A tryptophan on one of the target's helices, close to a loop bearing a phenylalanine and an acidic stretch further along the chain, marks the site addressed here. The target is the chi subunit of DNA polymerase III from Ectothiorhodospiraceae, and the binder is a helical miniprotein of 76 residues.

Target sequence: MAQTPRIDFYVLTTVAAAARELFCCRLTEKAYRQGYRVFILTGDKALTQALDLQLWTFRAGSFVPHATLGQADDEPVVLGEQPPRLAVDLLINLAAHCPNHWQRLSRIAEIVTQQPESLELARERFRCYRNDGAQPTYHRLAPP

Starting binder: SVDELLEELKELLEDNSELLTPSFIKVVGYFFRAIGRMIKSGMSDEIIEIIIEGFIEVVSQYIEEQKKKKKKKKKK

Structure prediction before any mutation:
Amino acid sequence: MAQTPRIDFYVLTTVAAAARELFCCRLTEKAYRQGYRVFILTGDKALTQALDLQLWTFRAGSFVPHATLGQADDEPVVLGEQPPRLAVDLLINLAAHCPNHWQRLSRIAEIVTQQPESLELARERFRCYRNDGAQPTYHRLAPP
Amino acid sequence: SVDELLEELKELLEDNSELLTPSFIKVVGYFFRAIGRMIKSGMSDEIIEIIIEGFIEVVSQYIEEQKKKKKKKKKK
């Protein structure tokens, strides 16, 4: 019938931005290995550059084929500062606000740290999704 | 060196070319495009070497998996 995206908020137990970035890499690898086309929405050029490198190096023995949006051809993982025009199976949102046209996506992953600003912005995104008819889900993650 | 590791990778791929599926050849293509960008951008040779060594391990694991698939197809 009516379709809304599946929206998952992964709530980490730490304040560290590095933990959010590492979780993003691990989630991306899992999705890639399952055959998903993944877009990582960074909202920030510096974060795009950091994750571009980190996806090569975050875990020994891993390989996640990826490119930034301006350099991508048909890579299964793409990173960018603005929402993609291409079809994706999973969007990982690291930007501050709900992605433009998020209702057209199949699945959205949100990653939240305990930093106060991170928590407040995540609450705003949760309300944005809910107020427009989606049913986002929280997942509290155990410490590593 | 970067050049020596790239030659090692190329030899590994050539020596096992019969085991490489079209989809994995595409993955190898993604890797070489990425290495080209890293070199062009001036990334340190030490970091590039680590990344190539990691990919050589990925290729080695893939080759072993392909050998297992051939063995599995023979079982009754």

All structures and binding outcomes here are computational estimates, and none has been measured. Each variant is compared with the parent, the best design so far, and replaces it only by improving on it.

At the outset, the binder's second helix and its third share the contact with the target's W56 and F63. The second also reaches the target's Q71, D74 and E75, while the loop between the two touches its L53.

Is R33→Y predicted to be affinity-enhancing, affinity-reducing or affinity-neutral? Affinity-reducing. In the parent, R33 on the second helix forms a salt bridge with the target's E75 and a hydrogen bond to the backbone of its Q71. The variant has no reliable pose, so we can only infer that a rigid, uncharged ring fits poorly beside this acidic stretch.

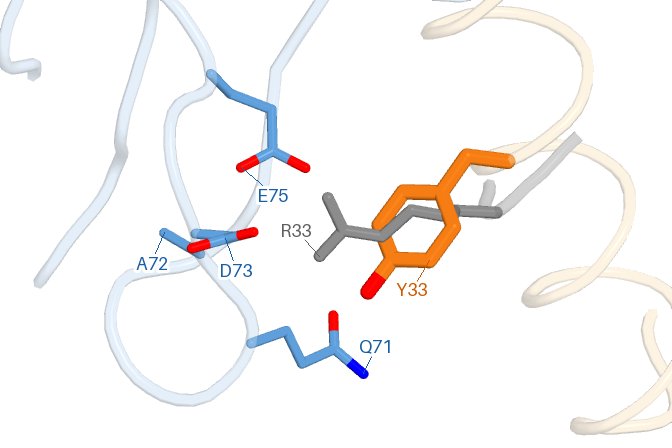
R33→Y near the target's Q71, D73 and E75, with the old side chain gray, the new one orange and target residues blue. Dashes in these pictures mark polar contacts in a single prediction; the text follows the consensus of the predictions, so the two can differ.

Would you keep the I47→V variant or drop it? Either way, predicted binding hardly shifts, so the parent stays. Isoleucine at this third-helix position only grazes the target's L53, and valine, one carbon smaller, does the same.

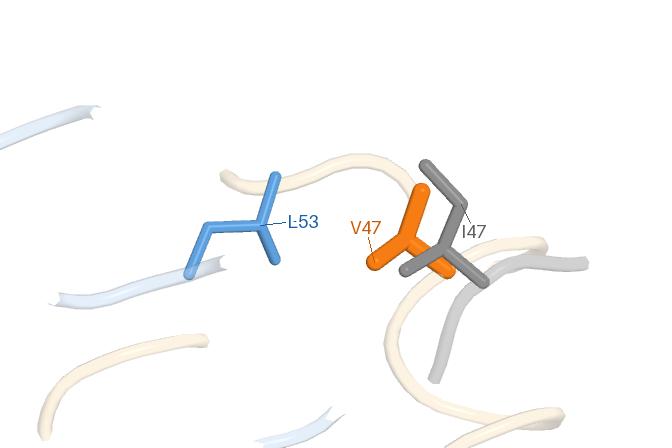
I47→V beside the target's L53.

In which direction, if any, does M43→F move predicted binding? There is no real change. The binder's loop methionine rests against the target's L53, whereas phenylalanine finds no lasting contact, and the binder's R37 gains a hydrogen bond to the target's Q71 backbone. The loop contact seems dispensable.

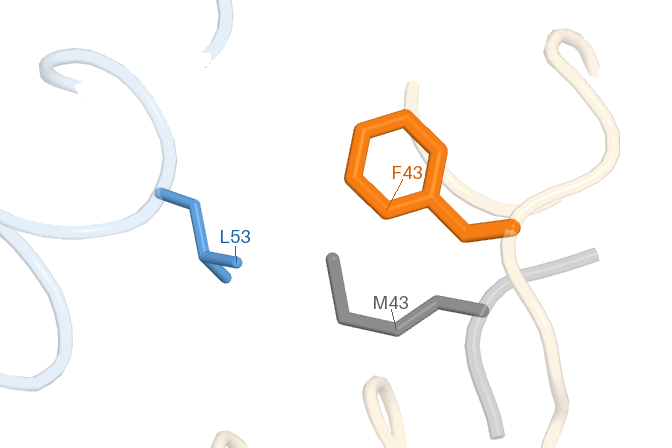
M43→F beside the target's L53.

Consider Y30→H: does it raise, lower or preserve predicted binding? It lowers it. The second-helix tyrosine lies against the target's P65, D74, E75 and P76 and hydrogen-bonds to both the side chain and backbone of D74. Histidine bonds to D74 and E75 but gives up P76 and the backbone bond. The smaller ring probably cannot span this patch as well.

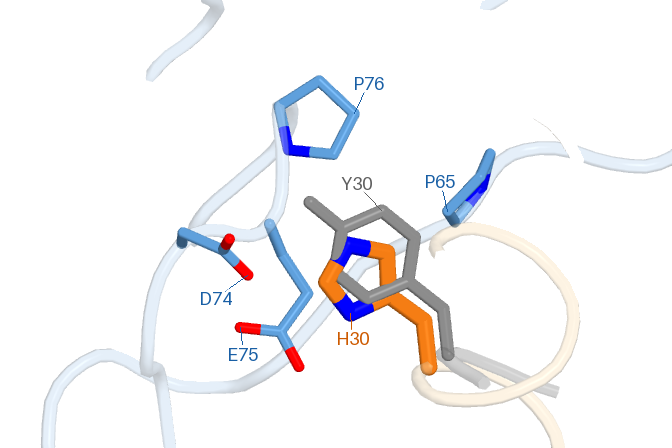
Y30→H among the target's P65, D74, E75 and P76.

Is predicted binding lost with A34→G? No, it is gained, and by a large margin. Alanine on the second helix presses on the target's W56, which glycine only brushes. The binder's F31 now reaches W56, its Y30 reaches the target's F63, and its R37 bonds to the target's Q71 backbone. Glycine usually costs a helix some stability, but removing the methyl group appears to let this one settle closer. This variant becomes the parent.

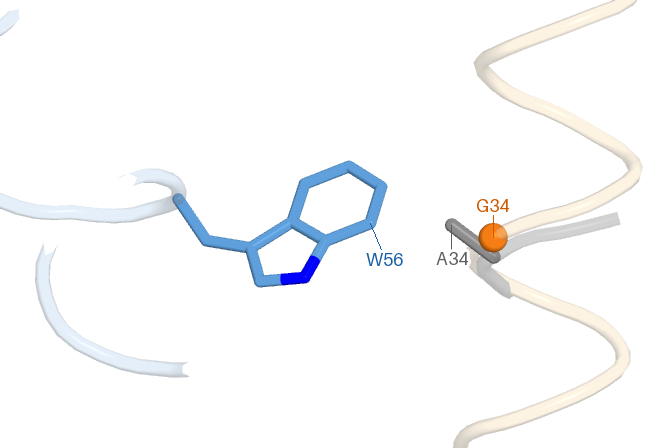
A34→G facing the target's W56.

How would you classify Y30→T + G34→L: enhancing, reducing or neutral for predicted affinity? Strongly reducing, with no dependable pose. Threonine removes the ring that covered the target's F63, P65 and D74 to P76, while leucine puts bulk directly opposite its W56. Either could be responsible, and the pair does not separate them.

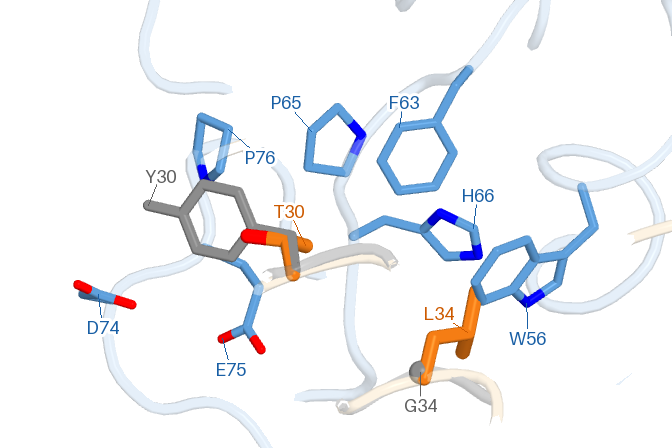
Y30→T + G34→L laid onto the earlier design's pose, near the target's W56, F63, P65 and D74 to P76.

Would you keep or drop R33→T? Either will do, since predicted binding stays about level. The parent's arginine pairs with the target's D74 and E75, while threonine holds no contact, and the binder's M43 also leaves the target's L53. These salt bridges evidently add little, which suggests that tyrosine's earlier trouble came from its bulk more than from the missing charge.

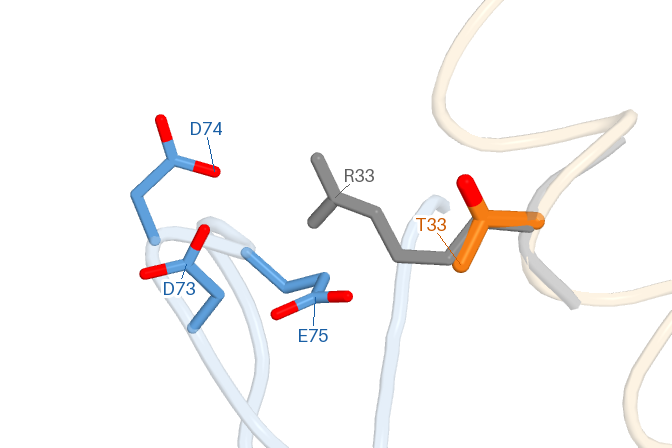
R33→T near the target's D73, D74 and E75.

Which way, if at all, does predicted binding go with R37→D + M38→W? Steeply downward, and no trustworthy pose emerges. On the second helix, R37 had bonded to the target's Q71 and paired with its E75, and M38 had leaned on its W56. Aspartate may repel E75 and tryptophan may crowd W56, but the blame cannot be divided.

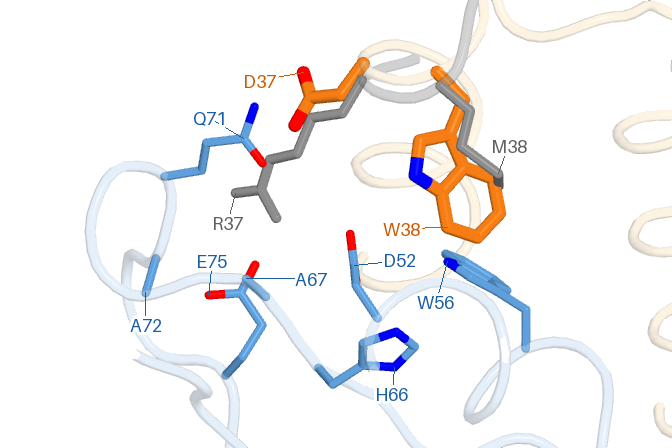
R37→D + M38→W laid onto the earlier design's pose, near the target's W56, Q71 and E75.

Take K26→R + Q61→E: is predicted binding raised, lowered or preserved? Preserved. The second-helix lysine had a salt bridge with the target's D74, and the third-helix glutamine skimmed the target's G61. Neither replacement keeps a stable contact, so both interactions look peripheral.

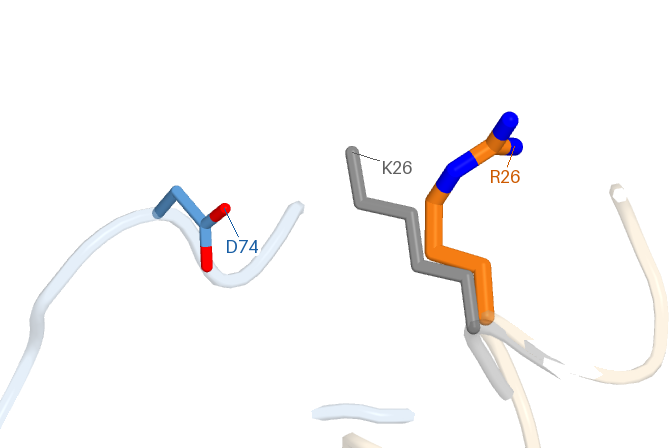
K26→R near the target's D74.

Does V27→A + I51→V cost predicted binding? Yes, it declines sharply. Alanine on the second helix still meets the target's F63, and valine on the third keeps the target's W56 but loses T57. The binder's Y30 also leaves F63, and its V58 moves from the target's S62 to F63. Looser packing around the phenylalanine is a plausible cause, though neither substitution is tested alone.

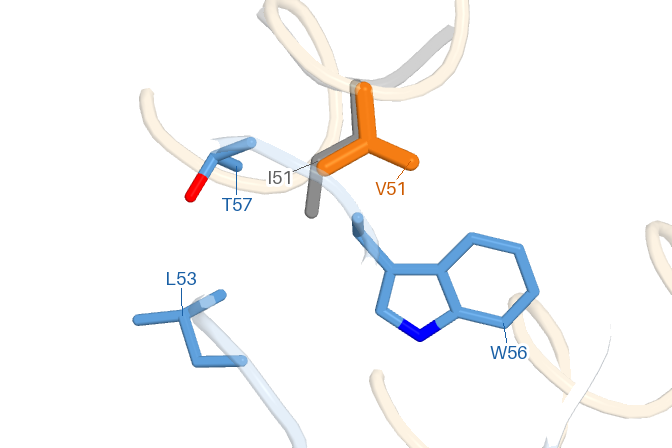
I51→V near the target's L53, W56 and T57.

Would you expect G54→N to enhance affinity, reduce it or be neutral? It is predicted to enhance it. Glycine on the third helix had no steady contact. Asparagine nestles against the target's A60 and hydrogen-bonds to the backbone of its G61 and S62, although the binder's M43 slips off L53. A small amide is well suited to exposed loop backbone, which probably explains the gain. The substitution joins A34→G in the new parent.

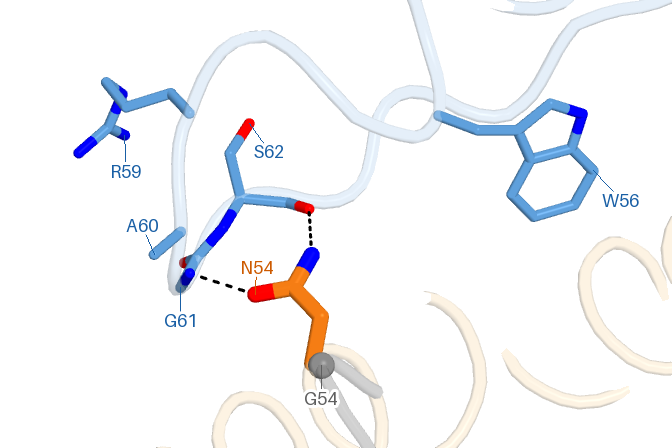
G54→N beside the target's W56 and its loop from R59 to S62.

Is R37→P + F55→Y one to keep or to drop? Drop it, because predicted binding suffers. Proline forfeits the arginine's contacts with the target's Q71 and E75 and may distort the second helix. Tyrosine on the third helix packs against the target's F63 as phenylalanine did, and the binder's M43 returns to L53. Suspicion falls on proline, but the added hydroxyl is not cleared.

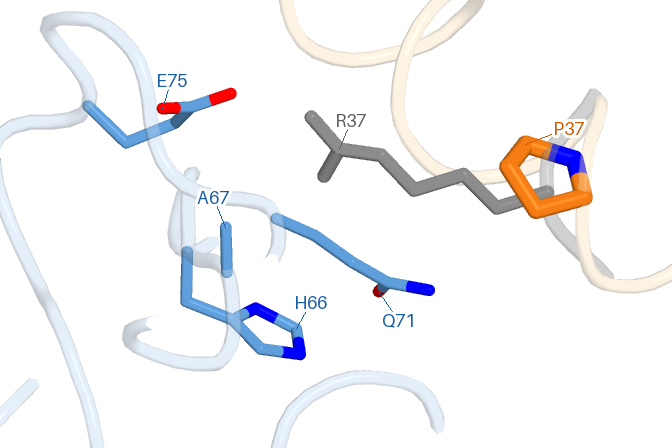
R37→P near the target's H66, A67, Q71 and E75.

Does predicted binding move up, down or neither with E57→D? Neither. The third-helix glutamate just reaches the target's G61 and the shorter aspartate falls away, so there seems to be little to lose.

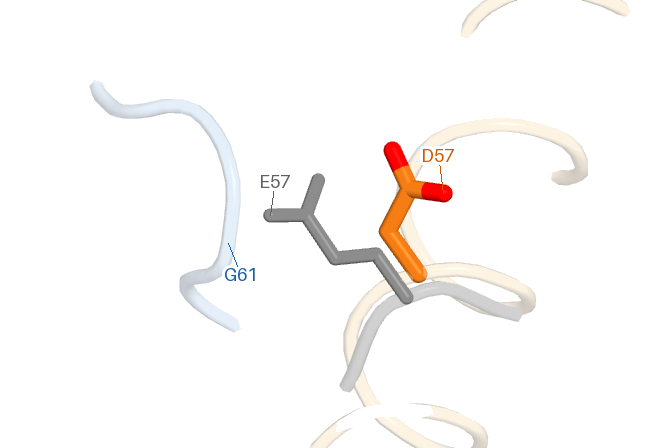
E57→D near the target's G61.

Consider R33→K + I51→A: does it raise, lower or preserve predicted binding? It raises it. Lysine keeps the salt bridge to the target's E75 but not D74, and alanine keeps the target's W56 but not T57. The binder's I35 now reaches W56, its M43 regains L53 and its Y30 adds a hydrogen bond to D74, while its N54 releases the S62 backbone. A smaller residue at 51 may let the helices close around the tryptophan, though the credit belongs to the pair. Both are carried forward.

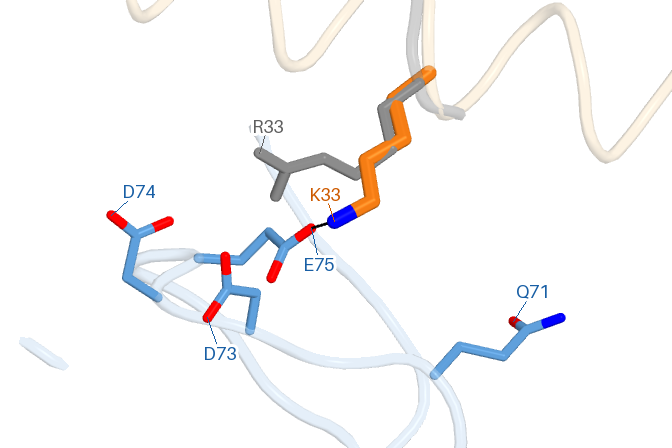
R33→K near the target's Q71, D73, D74 and E75.

Is predicted binding lost with M43→E + N54→G? No, it is preserved. Glutamate still lies against the target's L53, but glycine gives up the asparagine's packing on A60 and its bonds to the backbone of the target's W56 and G61. The binder's K33 and R37 rearrange, bonding to the target's Q71 and H66, while R37 loses E75 and the binder's I50 leaves T57. These shifts may compensate, but the contacts do not settle why asparagine helped earlier and can be spared here. The parent retains M43 and N54.

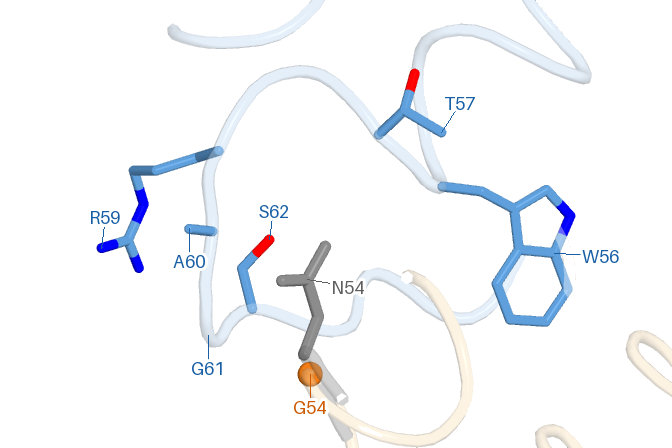
N54→G beside the target's W56, A60, G61 and S62.

Where does A51→I + K71→A fall: enhancing, reducing or neutral for predicted affinity? Reducing. Isoleucine regains the target's T57 alongside W56, but the binder's I35, I47 and I50 lose their hold on W56, L53 and T57 respectively. The binder's position 71, far along the third helix, has no steady contact with either side chain. The likelier cause is therefore that isoleucine props its neighbours away from the target.

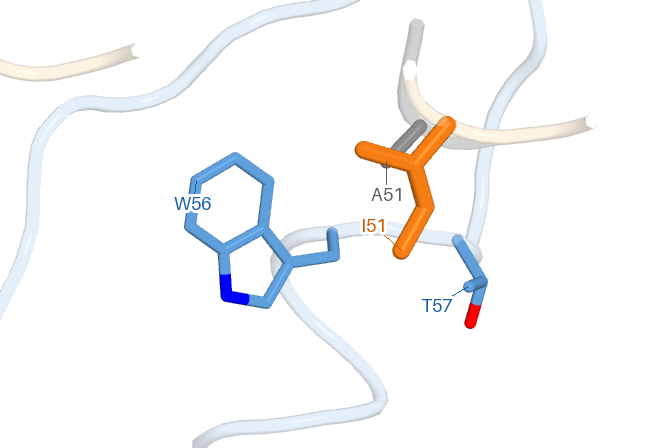
A51→I against the target's W56 and T57.

Would you keep K76→N or drop it? Either way, predicted binding is much the same. This is the binder's C-terminal residue, and neither lysine nor asparagine engages the target.

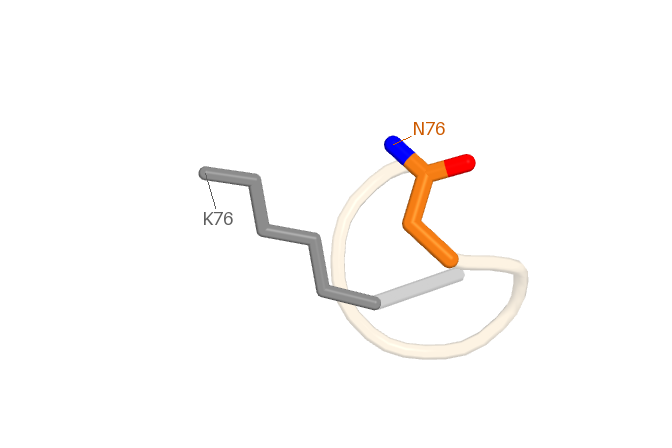
K76→N, with no target residue close enough to draw.

In which direction, if any, does E11→K shift predicted binding? In neither. The charge reverses, but on the binder's first helix, where neither side chain holds a contact with the target.

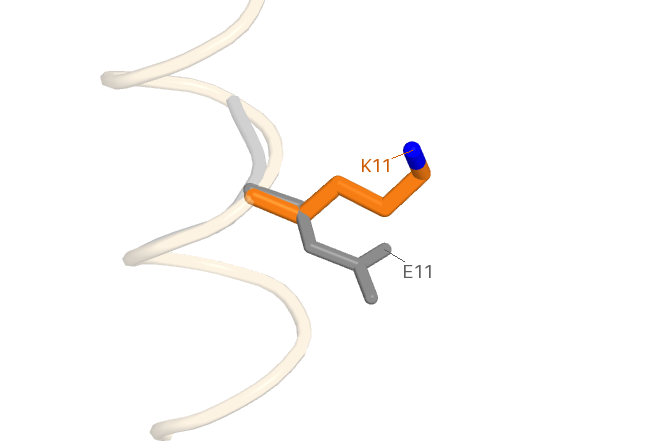
E11→K, with no target residue near enough to show.

Does I47→L raise, lower or preserve predicted binding? It preserves it. Leucine sits against the target's L53 as isoleucine does, and the binder's R37 trades a backbone hydrogen bond from the target's Q71 to its H66. As with valine, one aliphatic side chain seems to serve as well as another.

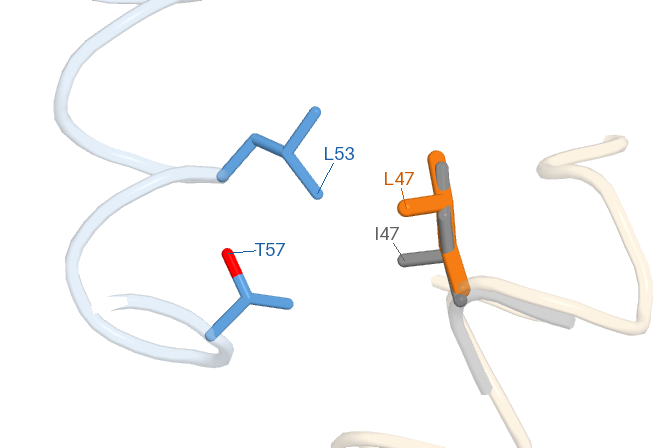
I47→L near the target's L53 and T57.

The best design overall carries R33→K + A34→G + I51→A + G54→N. It is predicted to bind far better than the starting design, and its interface is modelled with confidence.

Final binder: SVDELLEELKELLEDNSELLTPSFIKVVGYFFKGIGRMIKSGMSDEIIEIAIENFIEVVSQYIEEQKKKKKKKKKK

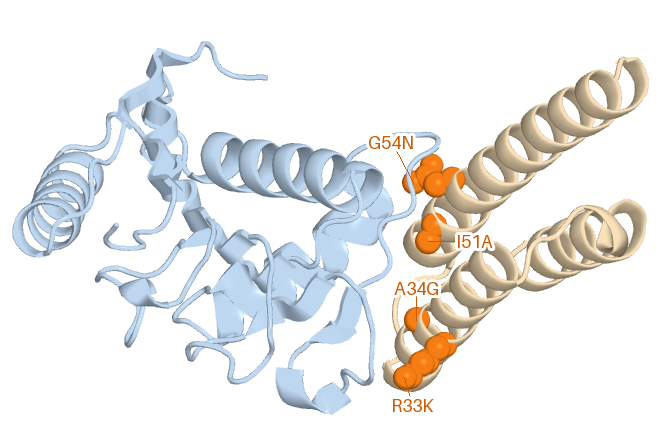
The whole final complex, with the target pale blue, the binder pale orange and side chains that differ from the start as orange spheres.

The predictions favor a binder that makes room for the target's W56 and surrounds it with hydrophobic side chains: glycine at binder position 34, probably alanine at 51, and F31, I35 and M38 around them. The target's F63 is covered by the binder's V27, Y30, F31, F55 and V58. Tyrosine is preferred at 30, where it also spans the target's prolines and bonds to D74. Arginine at 37 serves the target's Q71 and E75, and both variants replacing it fare worse, though each has another substitution too. Asparagine at 54 suits the backbone of the target's loop, with a benefit that seems to depend on context.

The predictions are tolerant at binder positions 43, 47 and 57 and away from the interface, and the salt bridges from 26 and 33 appear optional. They argue against tyrosine at 33, histidine at 30 and added bulk at 34. With less certainty, they also disfavor aspartate or proline at 37, larger side chains at 38 and 51, and trimming V27 and I51 together.